# Fitting a nanobody to the strands of ThiS

A phenylalanine offers its aromatic ring from a strand of ThiS, a thiamine biosynthesis protein from Chloroflexota and the target of this nanobody. Every structure and outcome here comes from a computer prediction, and none from an experiment.

Target sequence: MIRLVVNGKDIEMNEGTSVNDLIESYNLDTKFIAVGYNGDVIKKEDYQSTLLQDSDFVELVKPVGGG

Starting nanobody: QVQLVESGGGLVQAGDSLRLSCAASGRTDSILTMAWFRQAPGKEREFVAAINWSDGSTYYADSVRGRFTISKDNAKNTVNLRMNSLKSEDTAIYYCAALALLYDDSGDIYGIKYYWGQGTQVTVSS

Predicted starting complex, target first:
């Protein structure tokens, strides 16, 4: 088990969990999400290859306009 | 399109307190999250604390929880990090970061970006 922060909330996940798995666990569509990972914006092509680690800081953002 | 300037670093003794400040300017209405990261020599940059810009919620790395407090001053677009009970392990360059929305020429949001300050050195001697 790893423990990390996602959108300001502490969560636990299994080891070997990818950013893609995380997005799916939130019932979000990867087509409409931007991801901040430990201070870096990662691209959709890296979601499956980016494995979450203990103490990671992750932000899942829907970059939709509307003030 | 967002500029960040840190201040408040210095040399202190273990057990001391120190307050870092980060002033944001430019397109500050685009900011979603302000955060502090730190990097010690020979180590990877690590998350320290963050504050959600809209609702003021705060988040901390386990290594600093209970000792550090992040806060914001909306009138000044400033984020502060109050560091209590400092340890030699806290020695690092501290970076202010802002996660912000990116807007195209039509005003539509098309992405996000992290903006970074230049860093401020904190040194904790025993």
């Amino acid at each position: 088990m790893i423990r990390l922060v996602v959108n300001g909330k502490d969560i636990e996940m299994n080891e070997g969990t990818s950013v893609n798995d995380l997005i799916e666990s939130y019932n979000l569509d990867t087509k409409f999400i931007a991801v901040g990972y430990n201070g870096d914006v990662i691209k959709k092509e890296d979601y499956q290859s980016t494995l979450l680690q203990d103490s990671d800081f992750v932000e899942l953002v829907k970059p939709v306009g509307g003030g | 399109q967002v500029q960040l300037v840190e201040s408040g670093g210095g040399l202190v003794q273990a057990g001391d307190s120190l307050r870092l400040s980060c002033a944001a300017s430019g397109r500050t209405d685009s900011i979603l999250t302000m955060a502090w990261f730190r990097q010690a020599p020979g180590k990877e940059r690590e998350f320290v604390a963050a504050i959600n810009w809209s609702d003021g919620s705060t988040y901390y790395a386990d290594s600093v929880r209970g000792r550090f407090t992040i806060s914001k001053d909306n009138a000044k677009n400033t984020v502060n990090l109050r560091m209590n009970s400092l340890k030699s392990e806290d020695t690092a360059i501290y970076y202010c970061a802002a996660l912000a929305l990116l807007y195209d020429d039509s005003g539509d949001i098309y992405g996000i970006k992290y903006y970074w300050g230049q860093g401020t050195q904190v040194t904790v001697s025993s």

Residues are numbered sequentially along each chain, not by an antibody scheme. That phenylalanine is the target's F57, and the binder's F37, F47 and A50 gather around it. Nearby, the binder's CDR3 loop covers a stretch that includes target V41, E59 and V61.

## CDR3 and CDR1

Q: What does Y114D do in the binder's CDR3?

A: Computed binding goes down sharply. The tyrosine lies against target G36, G39, D40 and V41 and hydrogen bonds to E59, while the aspartate variant has no reliable placement. A negative charge near D40 and E59 is a plausible cause.

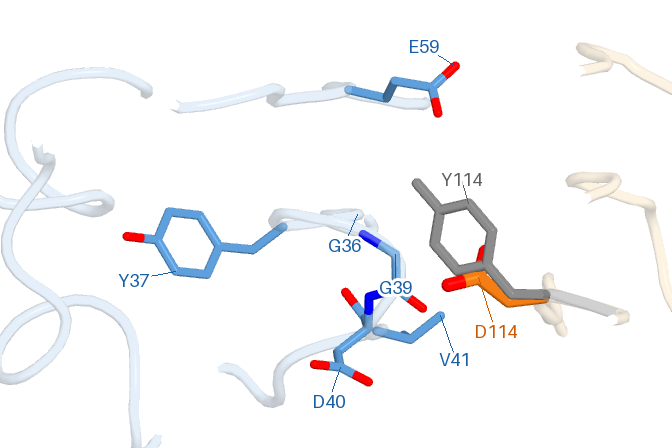
Y114D laid onto the earlier pose, with the old side chain gray, the new one orange and target residues including G39, D40 and E59 blue. Only one of the repeated predictions is pictured each time, with dashes for its possible hydrogen bonds; some don't hold up in repeat predictions, and the text doesn't count them.

Q: How does K113I, one position earlier, fare?

A: It ranks about level with the starting design, which remains the running best. Lysine and isoleucine both only graze target V41, so the added hydrophobic surface probably has little to cover.

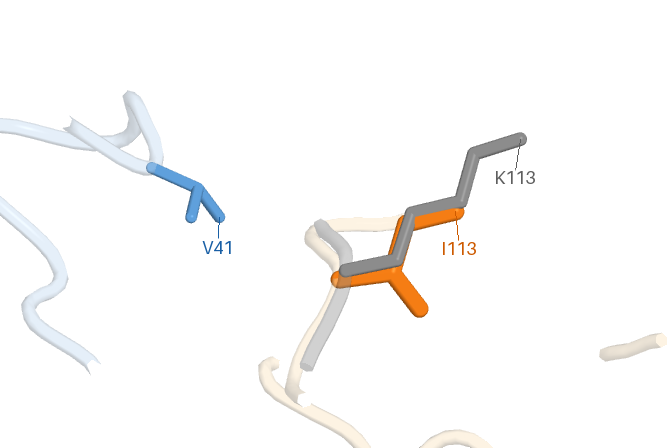
K113I beside target V41.

Q: What about leucine in place of the tyrosine, Y114L?

A: This is a far poorer predicted binder. The tyrosine's packing and hydrogen bond give way to an uncertain complex, suggesting that hydrophobicity alone is not enough here.

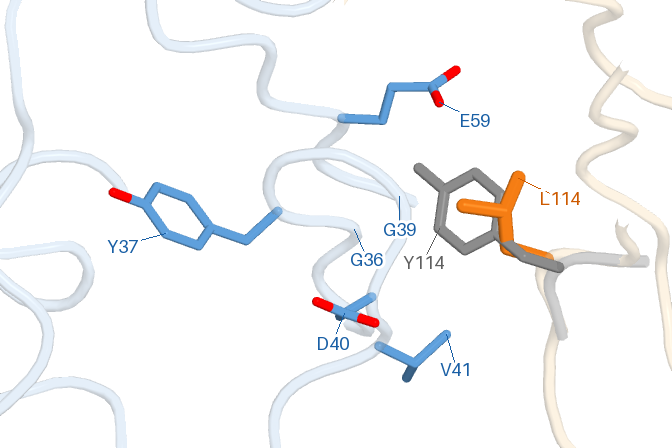
Y114L laid onto the earlier pose, with target G36, G39, D40, V41 and E59.

Q: In CDR1, what follows from T33N?

A: The predicted effect is neutral. Threonine both packs against target E59 and hydrogen bonds to it, and asparagine keeps only the bond. Binder Y114 also loses its own bond to E59, at no apparent net cost.

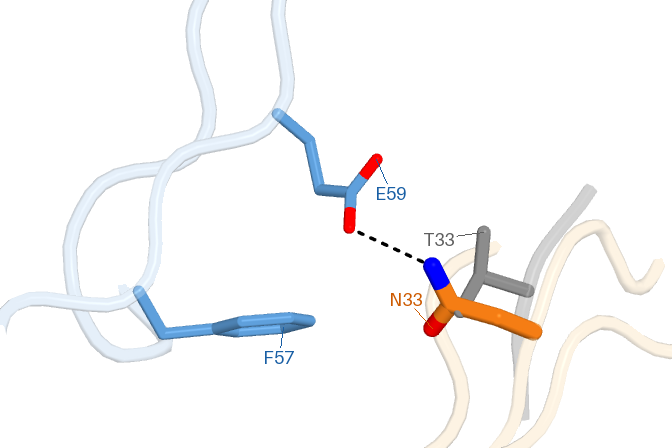
T33N with target F57 and E59.

Q: Back in CDR3, how does I112R compare?

A: It scores far below the running best. Isoleucine nestles among target A34, V41 and V61, but with arginine no dependable arrangement emerges. That nonpolar patch probably cannot accommodate a long, charged side chain.

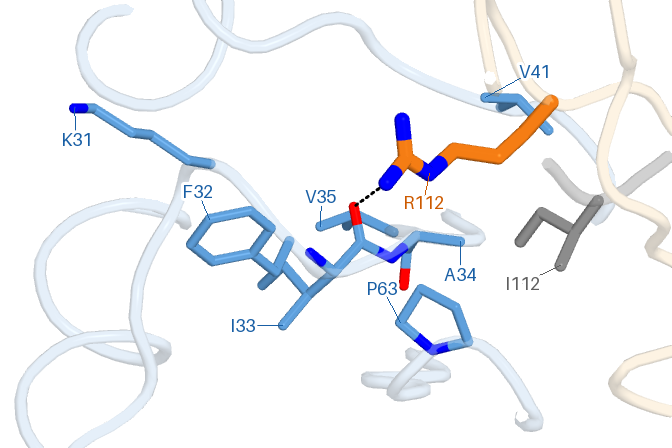
I112R with target residues including A34, V41 and P63.

## CDR2 and the target's G8 loop

Q: What happens with Y59N in CDR2?

A: Computed binding goes up, and this variant becomes the running best. Tyrosine rests on target G8, whereas asparagine touches both V5 and G8 and hydrogen bonds to the G8 backbone. A short amide seems well suited to the accessible backbone of a glycine.

Other contacts shift too. Binder D108 meets target G65, and binder I109 forms a backbone hydrogen bond with target V64. Meanwhile binder T33 lets go of target E59, and Y114 loses its bond to that glutamate.

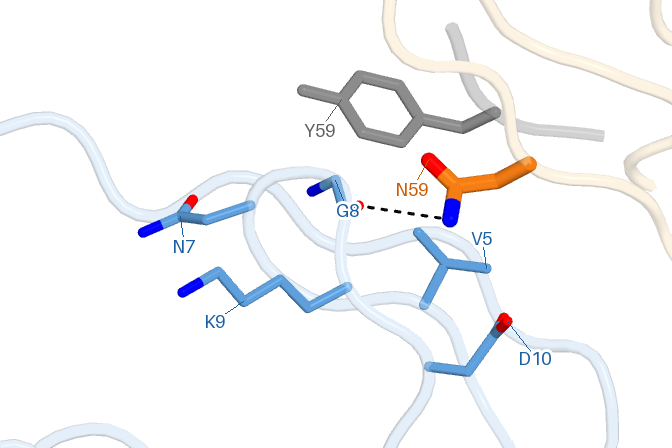
Y59N with target V5, G8 and neighbouring residues.

## CDR3 and the target's glycine tail

Q: With N59 carried forward, what does D108V do?

A: Computed binding holds steady. Valine gives up the aspartate's contact with target G65 and finds no lasting replacement. The bond from binder I109 to target V64 disappears, while that from binder T33 to target E59 returns.

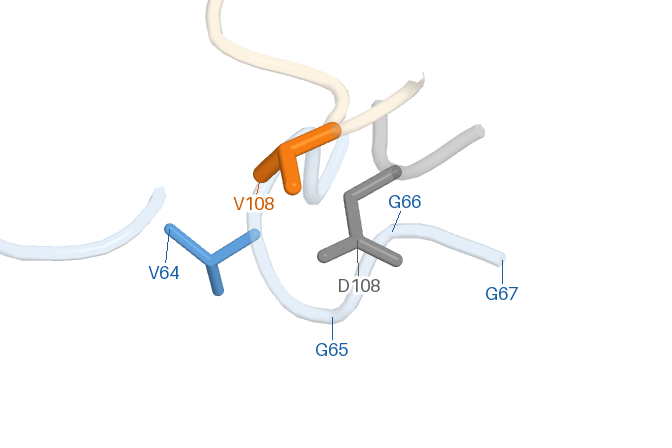
D108V with target V64 through G67.

Q: And an aromatic ring there, D108F?

A: It scores about the same as the running best. Despite its size, phenylalanine loses the touch on target G65 and settles on nothing else.

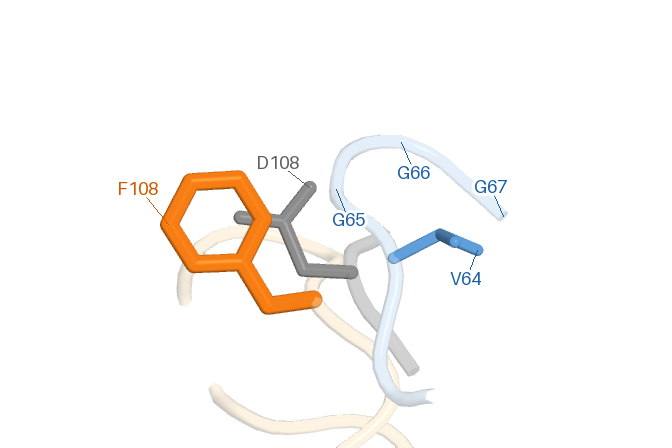
D108F with target V64 through G67.

Q: What about swapping the acid for its amide, D108N?

A: The ranking hardly moves. Asparagine stays against target G65 and adds a hydrogen bond to the G66 backbone. A glycine tail is likely to be flexible, which may make such a bond worth little.

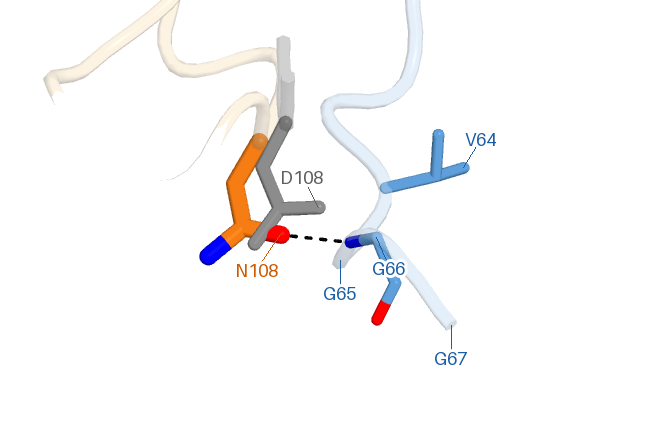
D108N with target V64 through G67.

## CDR1 beside the target's F57

Q: How does A35D in CDR1 turn out?

A: The predicted effect is strongly negative. Alanine just brushes target F57, and the aspartate variant cannot be placed with confidence. Burying a charge beside the ring is probably costly.

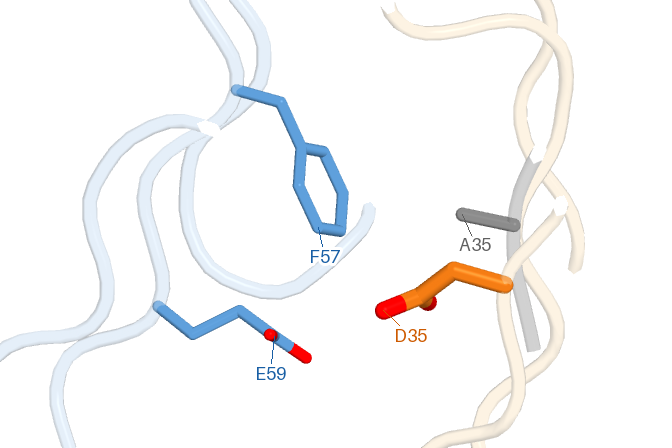
A35D with target F57 and E59.

## CDR3 along the target's loops

Q: What does a different ring do at binder position 114, as in Y114H?

A: It ranks far worse. Tyrosine spans target G36, G39, D40 and V41, but histidine leaves the docking uncertain. Being aromatic does not appear to be sufficient.

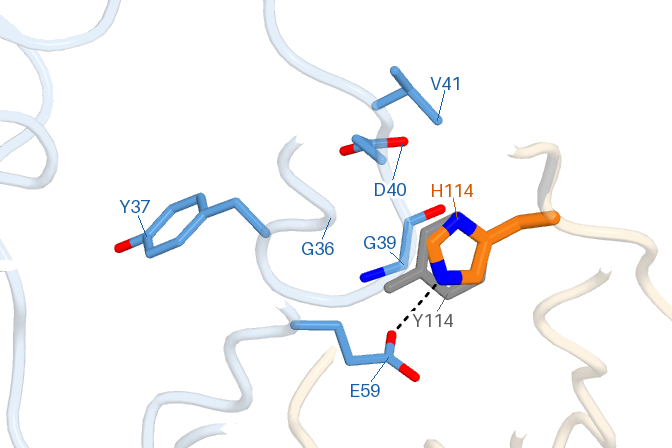
Y114H with target G36, G39, D40, V41 and E59.

Q: Where does D108S land?

A: It scores roughly level with the running best. Serine drops the contact with target G65, and binder I109 loses its backbone bond to target V64. Neither seems essential, and D108 stays.

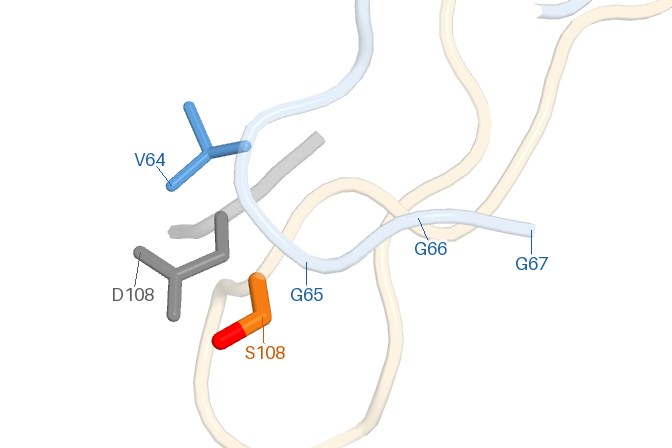
D108S with target V64 through G67.

Q: What is the effect of Y114T?

A: Computed binding is about unchanged, and the running best keeps its tyrosine. Of that residue's broad footprint, threonine retains only target G39, where it adds a hydrogen bond to the backbone. Binder I109 also slips off target P63. The new bond may offset the lost packing in a way that aspartate, leucine and histidine cannot.

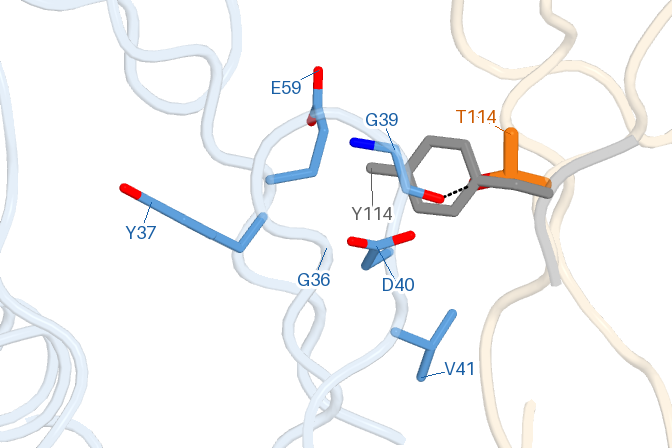
Y114T with target G36, G39, D40, V41 and E59.

## CDR2 and CDR1 over the target's strands

Q: How does N59H compare in CDR2?

A: It is a poorer predicted binder. Histidine keeps target V5 but loses both the packing and the hydrogen bond at G8. Binder D108 also leaves target G65, and binder I109 loses its bond to target V64. Like the comparison with tyrosine, this suggests that the G8 bond is useful.

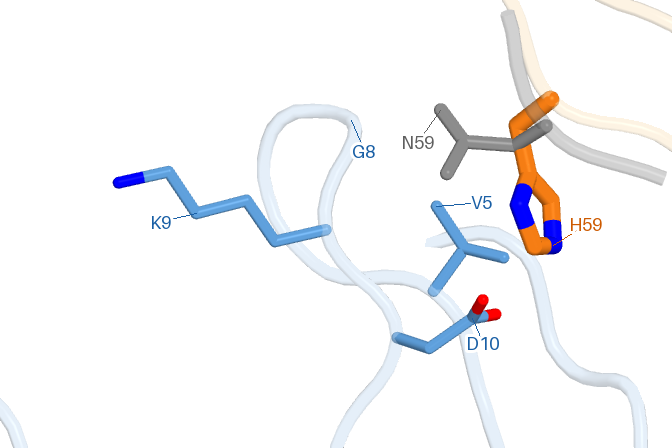
N59H with target V5, G8, K9 and D10.

Q: What does A35P do in CDR1?

A: The predicted effect is large and positive, making A35P+Y59N the running best. Proline sits against target F57, which alanine only skims. Binder T33 and Y114 regain their hydrogen bonds to target E59, while binder D108 leaves target G65. The compact ring plausibly fills a small gap, and its rigidity may help position its neighbours.

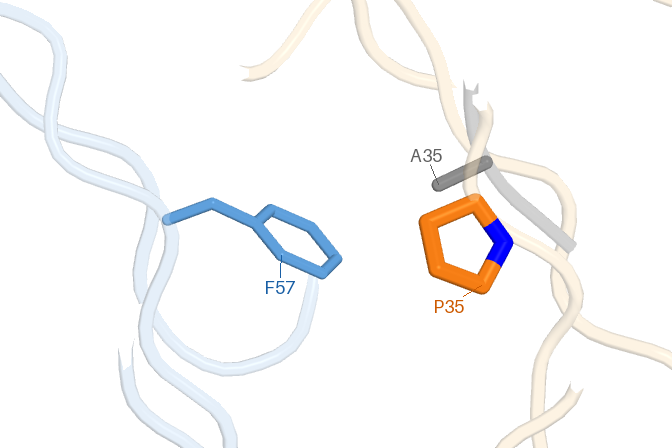
A35P beside target F57.

Q: From there, what happens with P35L?

A: Computed binding goes down. Leucine still contacts target F57, but binder F37 no longer does. Binder L32 moves from target V61 to E59, and binder T33 loses its bond to E59. Binder D62 gains a backbone hydrogen bond with target S55 but nears the like charge of target D54. The extra bulk seems to shift the interface.

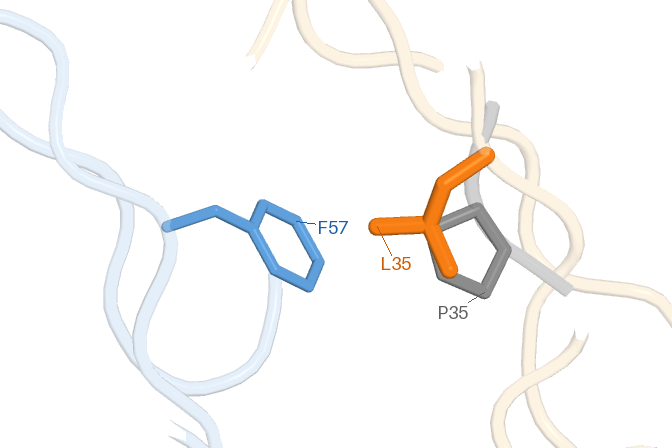
P35L beside target F57.

Q: How does P35W fare?

A: It scores far below the running best. Proline's fit against target F57 is replaced by a complex with no trustworthy geometry, probably because tryptophan is too big for the space.

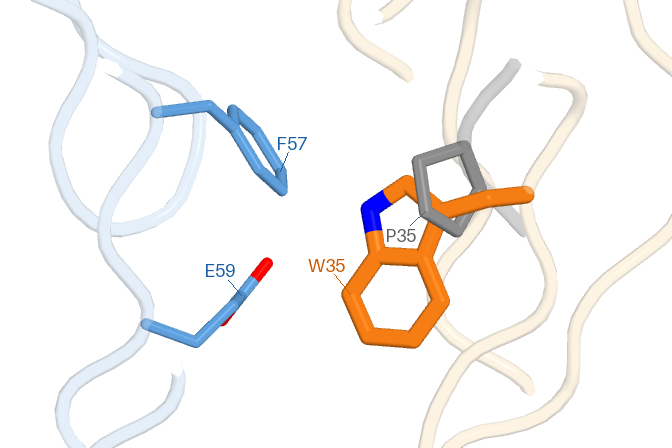
P35W with target F57 and E59.

Q: What about P35F?

A: This variant ranks worse, so proline stays. The new ring also meets target F57, as does binder N59, and binder I112 reaches target V35. However, binder F37 loses F57, L32 loses target V61, and Y114 loses its bond to target E59. As with leucine, the larger residue appears to displace existing contacts.

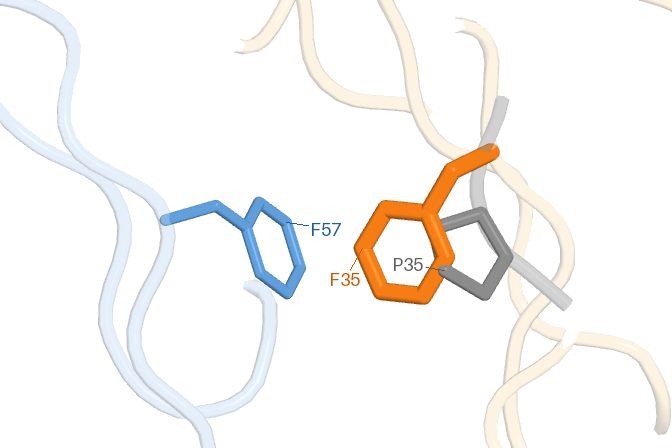
P35F beside target F57.

## The whole interface

The best design overall is A35P+Y59N. It ranks far better than the start, and its interface is predicted with confidence.

Final nanobody: QVQLVESGGGLVQAGDSLRLSCAASGRTDSILTMPWFRQAPGKEREFVAAINWSDGSTNYADSVRGRFTISKDNAKNTVNLRMNSLKSEDTAIYYCAALALLYDDSGDIYGIKYYWGQGTQVTVSS

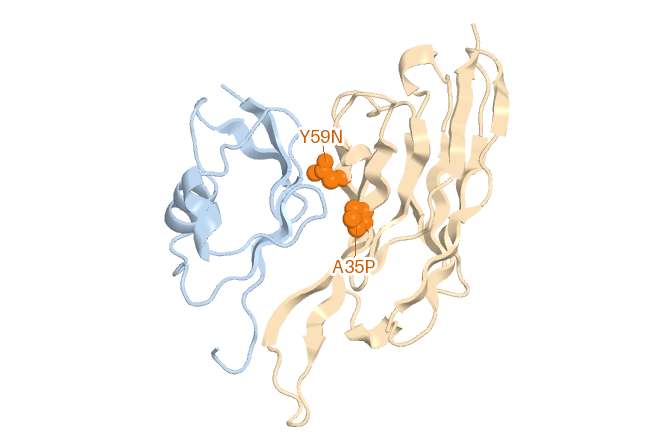
The final complex, with the target pale blue, the binder pale orange and the side chains changed by A35P+Y59N as orange spheres.

The predictions favor a close, nonpolar fit around target F57, with a compact proline at binder position 35 alongside F37, F47 and A50. At binder position 59 they prefer asparagine, which bonds to the target's G8 backbone. In CDR3 they favor hydrophobic I112 against target A34, V41 and V61, and either tyrosine or threonine at 114 beside target G39. The modelled framework adds salt bridges from binder R45, D62 and R65 to target D40, R3 and D10 respectively, though no variant tests them.

The mutations tried at binder positions 33, 108 and 113 make little difference. For predicted binding, the choices to avoid are aspartate or bulky residues at 35, histidine or tyrosine at 59, arginine at 112, and aspartate, leucine or histidine at 114.